Design review of a minibinder against a 2'-5' RNA ligase family protein

The starting design is a three-helix minibinder of 66 residues that sits across a helix and the neighbouring loops of its target, a 2'-5' RNA ligase family protein from a candidate division WOR-3 bacterium. All structures and binding outcomes here are computed, and none comes from an assay.

Target sequence: MSSINFSIIALPKLERELDFIQLRERYAPTLIQLDPHIRITQPWVPAELGEVMMAIEFVSQLRKKLSPLAFSAENWQAAGELIIGPITQGTTELLAIREKITGAEPLSLLKPDIDNALSLILFRVPVDQERARAVAEANRIGRTLGVVDSLILIRTLPDGTWHRVARFPFGVGRVDFYEPLIL

Starting design: DDDDDDDFSEDVLDFFRKQLKKYGYTAEDMEKSLAKLEDLGFSDDTLRFFRRLIRYLFGNDDFLFR

This is the structural model for those sequences.
């Protein structure tokens, strides 16, 4: 059986958010999935609850030193069942955030998978023909600008369902907690 | 009153206390978790940090970290 895993993502505010949401509704209307997002860390399976607790505390301190950052994404393409767009502006700043999180304990001791370039993930379309059509329409919508102003810790169950655990706004503000924090 | 003795975020500590209480985790459970993290190869600095976190969560009068 798959284990419960955790990941850190950004859920940006997008210039063309409504266009991409309408596209998702057209091609994947019955799937419950995350809004367009950027994977900051790869999913990991914690050895102990304390590992996740330390990650939460680390990110809760790091985010205080961060400011909202602008990015762009375009050139929509399939990656497996996902529709993604490479990030073309803001890459250095987003990679710096990733490196700060993954380069420090606890996450630096995780066994790394192949690291992917940063991409904006729009949504998943399981059927190949529909996915190709959605990619073509995403490219007619074109480039989007976006702003990352928070990080989100996601807990994913073995059946693929997920929960937000915490939202870490950049700069001032409080961490938003949702639940649960269990393995 | 300011945060000069607060190495941990208070909103994070409050969340941890609530979750640990809700799911029945004890200080002993967290000490076992600490021991396992040591076996996994976490640095002494990280283990000291986690031990201090446990003390904040289960005991507020620990003078070692004030």
């Amino acid at each position: 059986m798959s284990s419960i895993n955790f990941s850190i993502i950004a859920l940006p505010k997008l210039e063309r958010e409504l266009d991409f949401i309408q596209l998702r509704e057209r091609y994947a209307p019955t799937l419950i999935q995350l809004d367009p997002h950027i994977r900051i860390t790869q999913p990991w399976v914690p050895a102990e609850l304390g590992e996740v607790m330390m990650a939460i505390e680390f990110v809760s301190q790091l985010r205080k030193k961060l400011s909202p950052l602008a990015f762009s994404a375009e050139n929509w393409q399939a990656a497996g069942e996902l529709i993604i767009g490479p990030i073309t502006q803001g890459t250095t700043e987003l990679l710096a955030i990733r490196e700060k999180i993954t380069g420090a304990e606890p996450l630096s001791l995780l066994k790394p998978d192949i690291d992917n370039a940063l991409s904006l993930i729009l949504f998943r379309v399981p059927v190949d023909q529909e996915r190709a059509r959605a990619v073509a329409e995403a490219n007619r919508i074109g480039r989007t600008l976006g702003v990352v102003d928070s990080l989100i810790l996601i807990r994913t169950l073995p059946d693929g369902t997920w929960h937000r655990v915490a939202r870490f706004p950049f700069g001032v503000g409080r961490v938003d907690f949702y639940e649960p924090l269990i393995l | 009153d300011d945060d000069d003795d607060d190495d941990f975020s208070e909103d994070v500590l409050d969340f941890f206390r609530k979750q640990l209480k809700k799911y029945g985790y004890t200080a002993e459970d967290m000490e076992k978790s600490l021991a396992k993290l040591e076996d996994l190869g976490f640095s002494d600095d990280t283990l000291r940090f986690f031990r201090r976190l446990i003390r904040y969560l289960f005991g507020n009068d620990d003078f070692l970290f004030r």

The binder's first helix lays Val12, Phe15, Gln19 and Tyr23 along the target's C-terminal loop, from Phe177 to Ile182. Binder Phe16, Phe49 and Phe50 cover the target helix around Met53, Met54 and Glu57. The second helix meets target Ala47 and Glu48, and binder Phe42, in the following loop, rests among target Glu51, Glu105, Pro106 and Leu109.

Each candidate is made from the reference, the best design so far, and compared with it. Swaps come in groups, so an outcome belongs to the whole group.

1. F8K/F15W/L20I/L53S is predicted to be very harmful. In the reference, Phe8 lies against target Glu57 and Phe15 against target Phe177 and Leu181, while both leucines only graze the target. The candidate has no reliable pose to explain the loss. Tryptophan may fit poorly, or serine may weaken the binder's hydrophobic core.

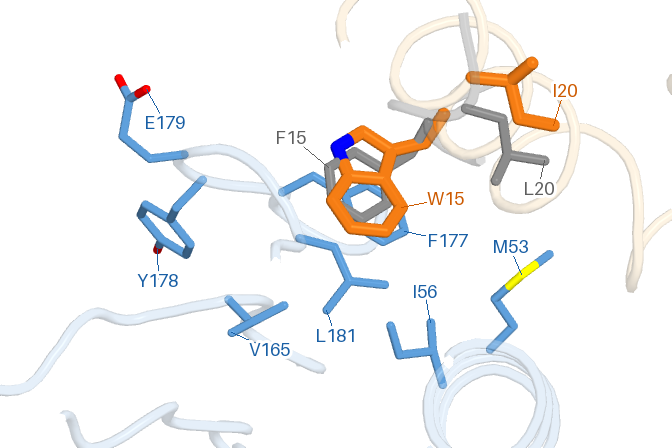
F15W and L20I near target Met53, Phe177 and Leu181, with old side chains gray, new ones orange and target residues blue. Throughout, dashed lines are the polar contacts of just the one model drawn; the discussion ignores those that don't recur across predictions.

2. With D11S/F15D/L40I/L53V, computed binding goes down sharply. Reference Asp11 hydrogen-bonds to the backbone of target Val175, and Leu40 touches target Ala47. The new contacts are uncertain, but replacing Phe15 with a carboxylate beside the nonpolar target Phe177 and Leu181 is plausibly costly.

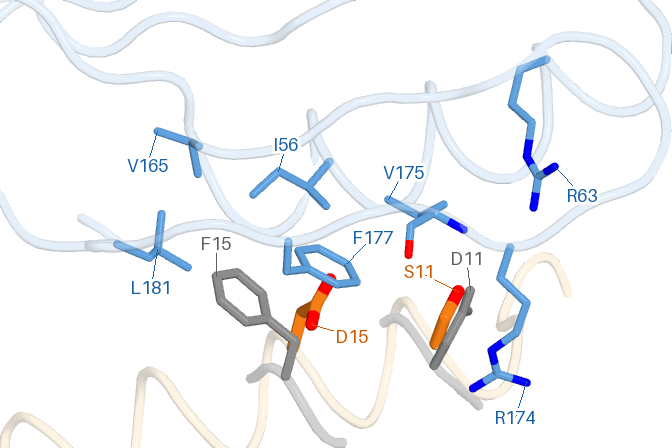
F15D and D11S laid onto the reference pose, near target Val175, Phe177 and Leu181.

3. S9D/F15Y/Q19M is predicted to be helpful, and this candidate becomes the reference. Tyr15 keeps the ring contacts, adds target Pro180 and hydrogen-bonds to the backbone of target Glu179 and Leu181. Met19 gives up glutamine's backbone bond but lies against target Leu49, Met53 and Leu181. Asp9 loses serine's hydrogen bonds, while Asp11 gains a salt bridge to target Arg174. Tyrosine may take over the polar role at this target loop, leaving position 19 free for hydrophobic packing.

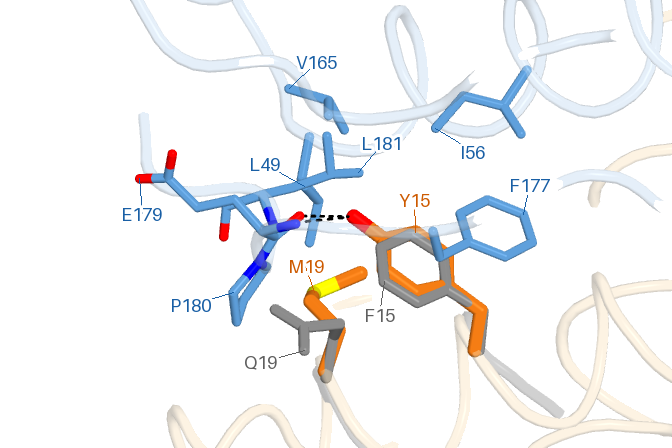
F15Y and Q19M with target Leu49, Phe177, Glu179, Pro180 and Leu181.

4. D9E/Y15H/L37V sends computed binding far down. No dependable placement emerges, so the cause is unclear. Histidine probably cannot reach the target backbone as the Tyr15 hydroxyl does, and valine may fall short of target Gly50, Glu51 and Met54, which Leu37 covers from the second helix.

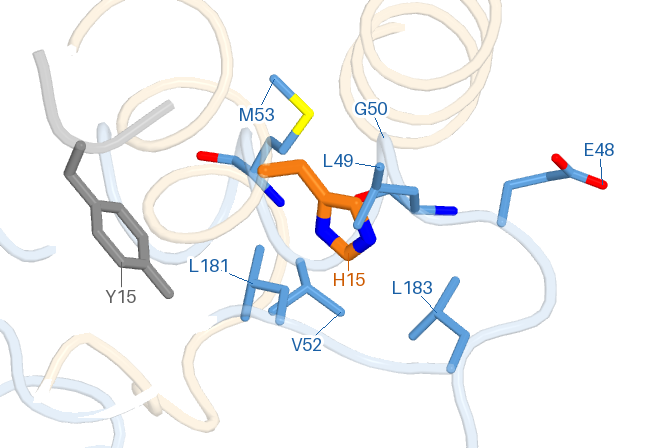
Y15H laid onto the reference pose, with target Leu49, Met53 and Leu181.

5. F8D/K36F/L37E/F42L is predicted to do substantial harm. The swaps remove the charge that pairs Lys36 with target Glu48 and the Phe42 ring that rests on target Met54, Glu105, Pro106 and Leu109. The pose is unresolved, though the new acids at binder positions 8 and 37 might be repelled by target Glu57 and Glu51.

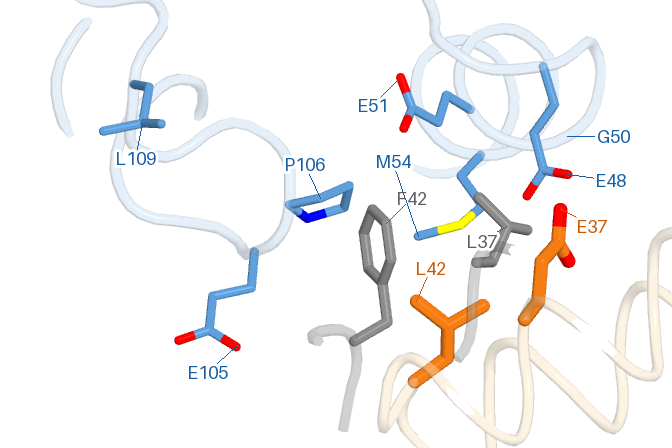
F42L and L37E near target Glu48, Glu51, Met54 and Pro106.

6. For D9N/Y15I/Y25I/L57M, computed binding drops steeply. Asn9 gains hydrogen bonds to target Ser60 and Lys64, and Met57 reaches target Met53. However, Ile15 retains only target Phe177, with no backbone bonds, and Ile25 scarcely reaches target Leu49. Losing the two tyrosines seems to outweigh the gains.

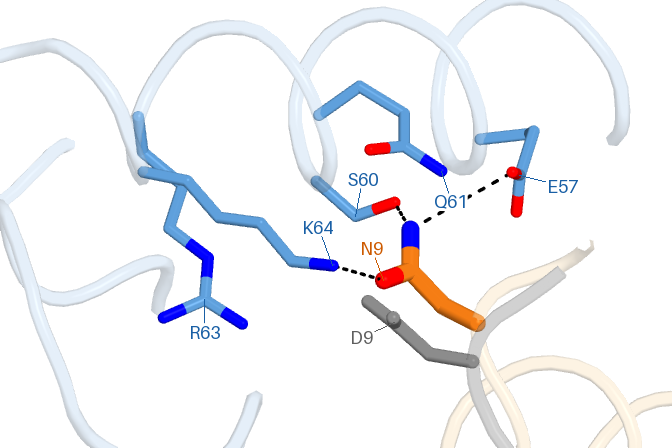
D9N beside target Ser60, Gln61 and Lys64.

7. D9N/D11E/Y23F/F42E is strongly harmful in the prediction. Asn9 bonds through its backbone to target Glu57, Glu11 forms salt bridges with target Arg63 and Arg174, and Phe23 keeps tyrosine's contacts. Glu42 is the likelier liability: it retains packing only with target Leu109 and brings a negative charge close to target Glu51.

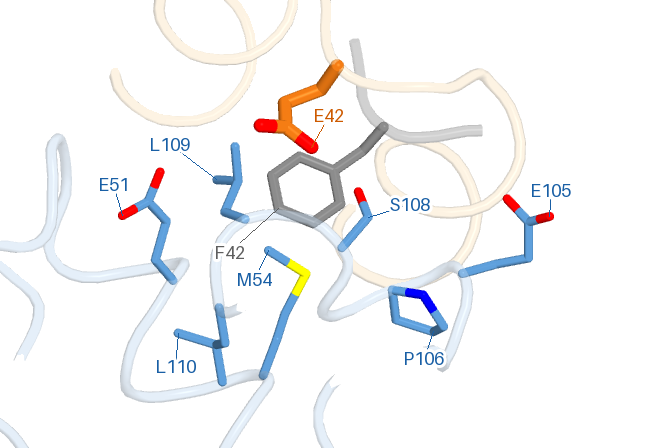
F42E with target Glu51, Met54, Glu105 and Leu109.

8. Computed binding falls a long way with D9L/L40I/F42I. Asp9 and Leu40 make only glancing contact in the reference, whereas Phe42 spans target Met54 and the loop around target Pro106. Branched isoleucine may be a poor substitute for a flat ring, but there is no trustworthy pose to check this against.

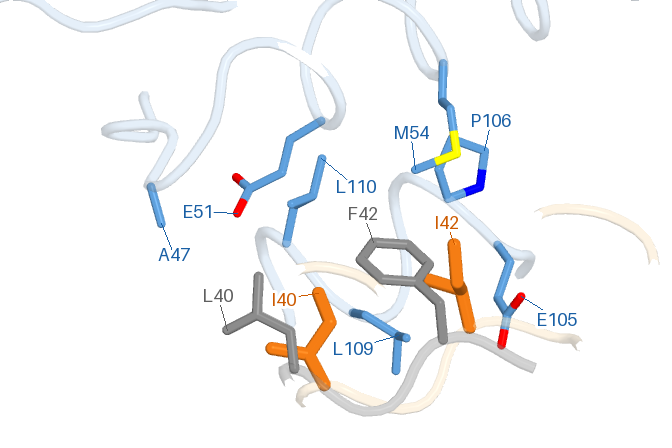
F42I and L40I laid onto the reference pose, near target Ala47, Met54 and Pro106.

9. F8T/D9S/F42N brings a large predicted loss of binding. Thr8 trades contact with target Glu57 for target Arg63 and Lys64, hydrogen-bonding to the arginine, and Ser9 remains peripheral. Asn42 only brushes target Glu105 and Pro106, suggesting that a small amide leaves the surface under the old ring uncovered.

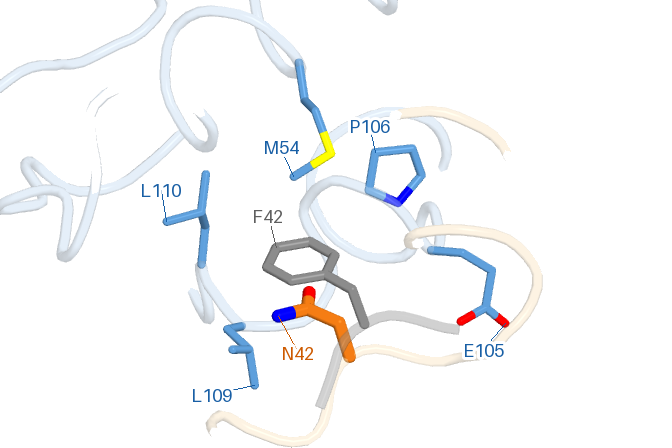
F42N near target Met54, Glu105, Pro106 and Leu109.

10. F16Y/S33K/F42M is predicted to be highly harmful. Tyr16 bonds to the backbone of target Met53 but leaves target Ile56, and Lys33 exchanges a backbone bond with target Gly50 for a salt bridge to target Glu48. Met42 misses target Met54, and binder Met19 and Tyr25 lose target Leu49. The new polar links apparently cannot repay the lost packing.

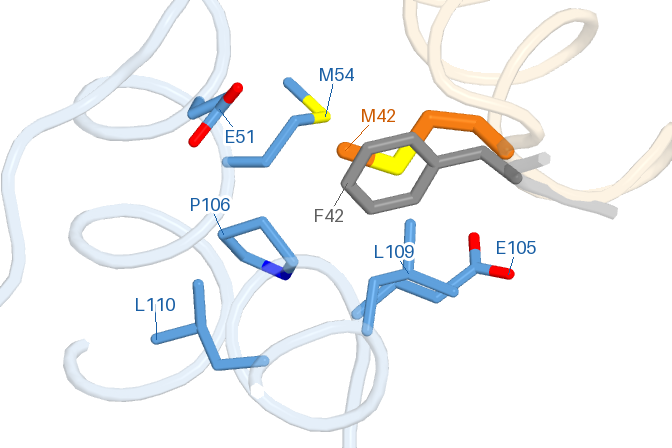
F42M with target Met54, Glu105, Pro106 and Leu109.

11. With F8V/L20F/Y23F/S33E, computed binding goes up, and all four swaps pass into the reference. Phe20 rests on target Met53, which leucine hardly reaches, while Val8 and Phe23 preserve their predecessors' contacts. Glu33 hydrogen-bonds to the backbone of target Leu49 as well as Gly50. A carboxylate suits the exposed amides at the start of a helix, which may offset its closeness to target Glu48.

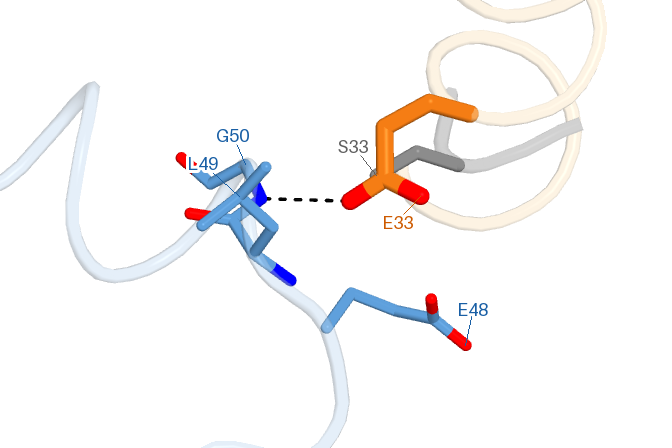
S33E beside target Glu48, Leu49 and Gly50.

12. D7Y/V8N/K22V/F42R lowers computed binding greatly. In the reference, the Asp7 backbone bonds to target Gln61, Val8 touches target Glu57 and Lys22 leans on target Pro180. The candidate cannot be placed with confidence. Despite the nearby target glutamates, arginine may be unable to replace Phe42's packing against target Met54 and Pro106.

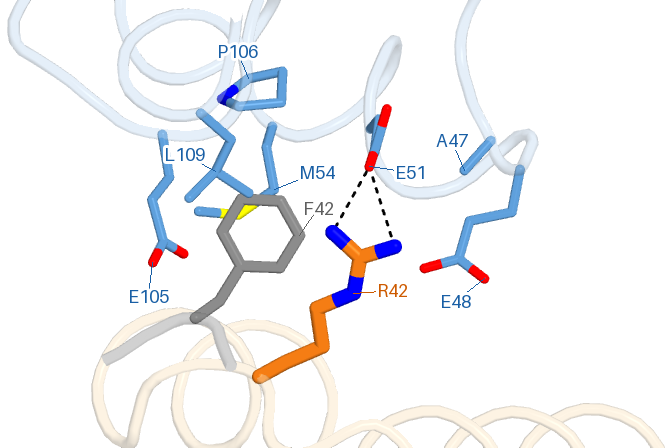
F42R near target Glu51, Met54, Glu105 and Pro106.

13. K18R/F42M/I54V is predicted to be very harmful. Binder positions 18 and 54 make no lasting target contact before or after, which points toward Met42. It touches target Glu51, Glu105, Pro106 and Leu109 but again misses target Met54, as Leu37 now does too. A flexible chain may fill this site less well than a ring, although Val54 could also loosen the binder's fold.

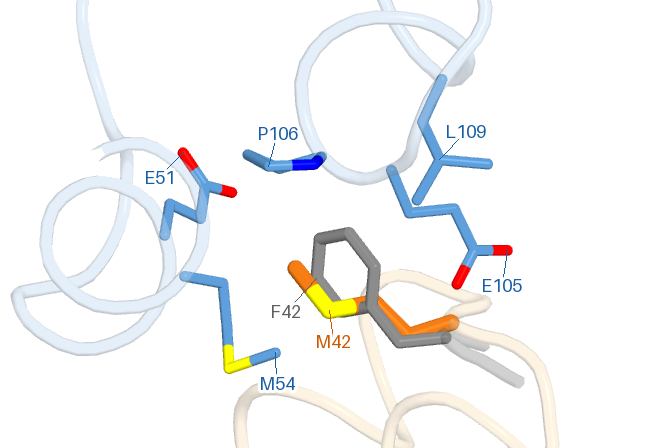
F42M among target Glu51, Met54, Pro106 and Leu109.

14. Under D7Q/D9W/M19W/F42W, computed binding goes far down. The swaps remove the Asp9 charge, which in this reference pairs with target Arg63 and Lys64, and enlarge both Phe42 and Met19, a neighbour of target Leu181. Crowding is plausible, but the pose is too uncertain to show it.

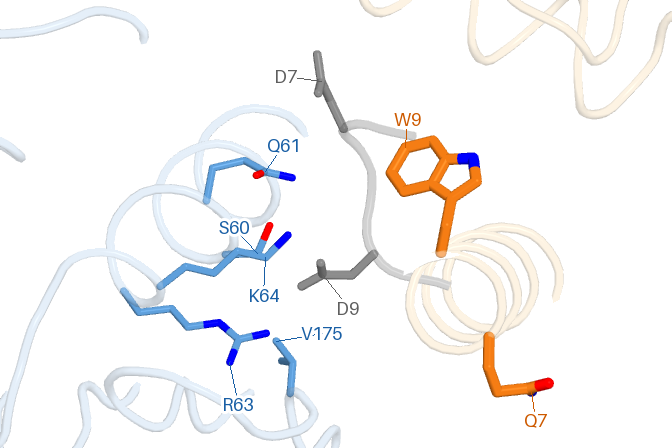
D9W and D7Q laid onto the reference pose, near target Gln61, Arg63 and Lys64.

15. D11Q/F42Y/F49N/F50L is predicted to be harmful, though less severely. Tyr42 keeps the ring contacts, including target Met54, and hydrogen-bonds to target Glu51. Gln11 shifts from target Arg174 to Val175. On the third helix, Asn49 loses steady contact and Leu50 moves from target Gly50 and Met53 to Met54, so thinner coverage of the target helix may explain the decline.

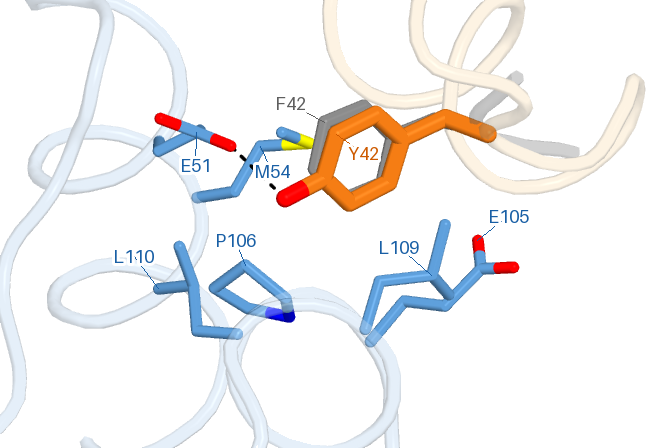
F42Y with target Glu51, Met54, Glu105 and Pro106.

16. F16M/F20W/L37E/F42Q cuts computed binding heavily. Reference Phe16 and Phe20 share target Met53, while Leu37 and Phe42 share target Met54. No credible pose is found, but reshaping the first pair and making the second polar probably disrupts packing around both methionines.

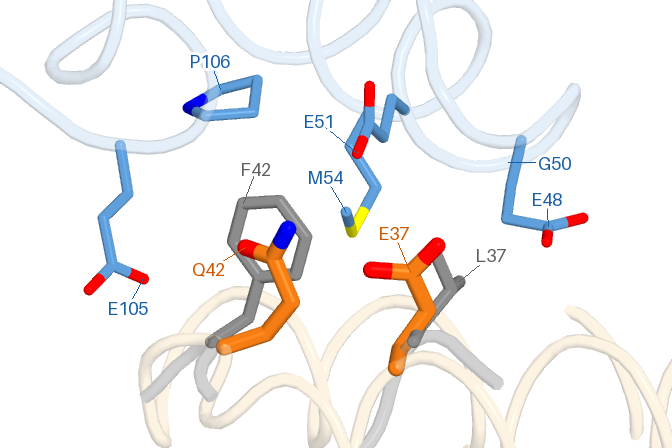
F42Q and L37E laid onto the reference pose, near target Gly50, Glu51 and Met54.

17. D11F/E33I/L37Y is predicted to weaken binding considerably. Phe11 still touches target Arg174, and Tyr37 keeps leucine's contacts while bonding to target Glu48 and the backbone of target Glu51. Ile33, however, cannot make glutamate's bonds to the backbone of target Leu49 and Gly50, and Asp9 loses its bridge to target Lys64. These losses may outweigh what tyrosine adds.

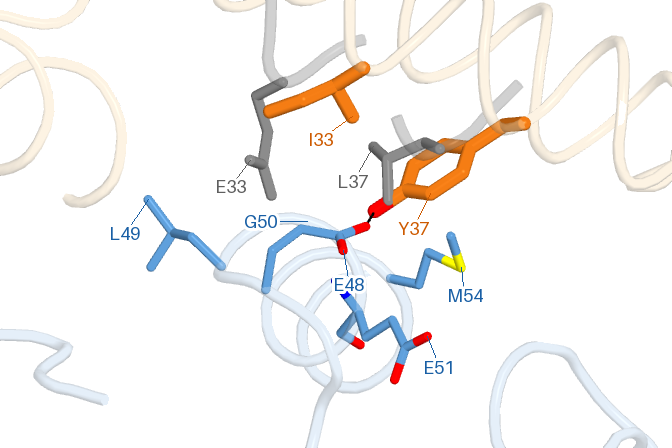
L37Y and E33I with target Glu48, Leu49, Gly50 and Glu51.

The best design overall by predicted binding is candidate 11, which carries F8V/S9D/F15Y/Q19M/L20F/Y23F/S33E relative to the start and has a confidently modelled interface.

Final design: DDDDDDDVDEDVLDYFRKMFKKFGYTAEDMEKELAKLEDLGFSDDTLRFFRRLIRYLFGNDDFLFR

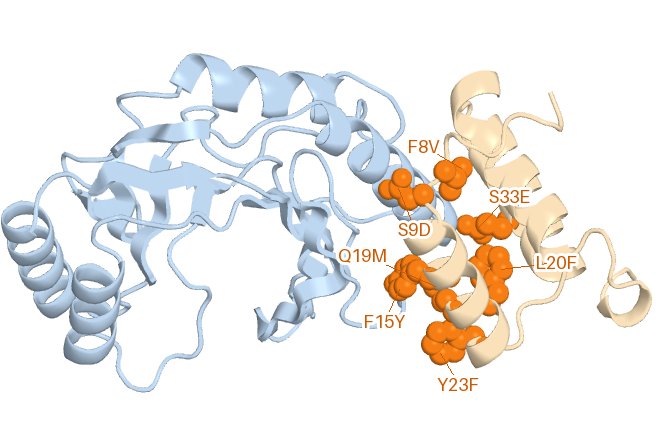
The whole final complex, with the target pale blue, the binder pale orange and side chains that differ from the start as orange spheres.

The predictions favor a binder that covers target Met53 and Met54 with hydrophobic side chains: Phe16, Phe20 and Phe50 over the first, and Leu37, Phe42 and Phe49 over the second. Position 42 appears to need a six-membered aromatic ring between target Met54 and Pro106. Every candidate that replaces this phenylalanine loses computed binding, and the one with tyrosine loses least. Along the target's C-terminal loop, the favored arrangement is Tyr15, which combines ring packing with backbone hydrogen bonds, supported by nonpolar Met19 and Phe23.

Around this core, the predictions favor Glu33 at the backbone of target Leu49 and Gly50, Lys36 beside target Glu48, and Asp9 near target Arg63 and Lys64. They disfavor candidates with aliphatic, amide, charged or oversized side chains at binder position 42, an acid at 37, small or charged residues at 15, or new polar contacts bought at the cost of packing. Because no swap is tested alone, each of these preferences remains an inference.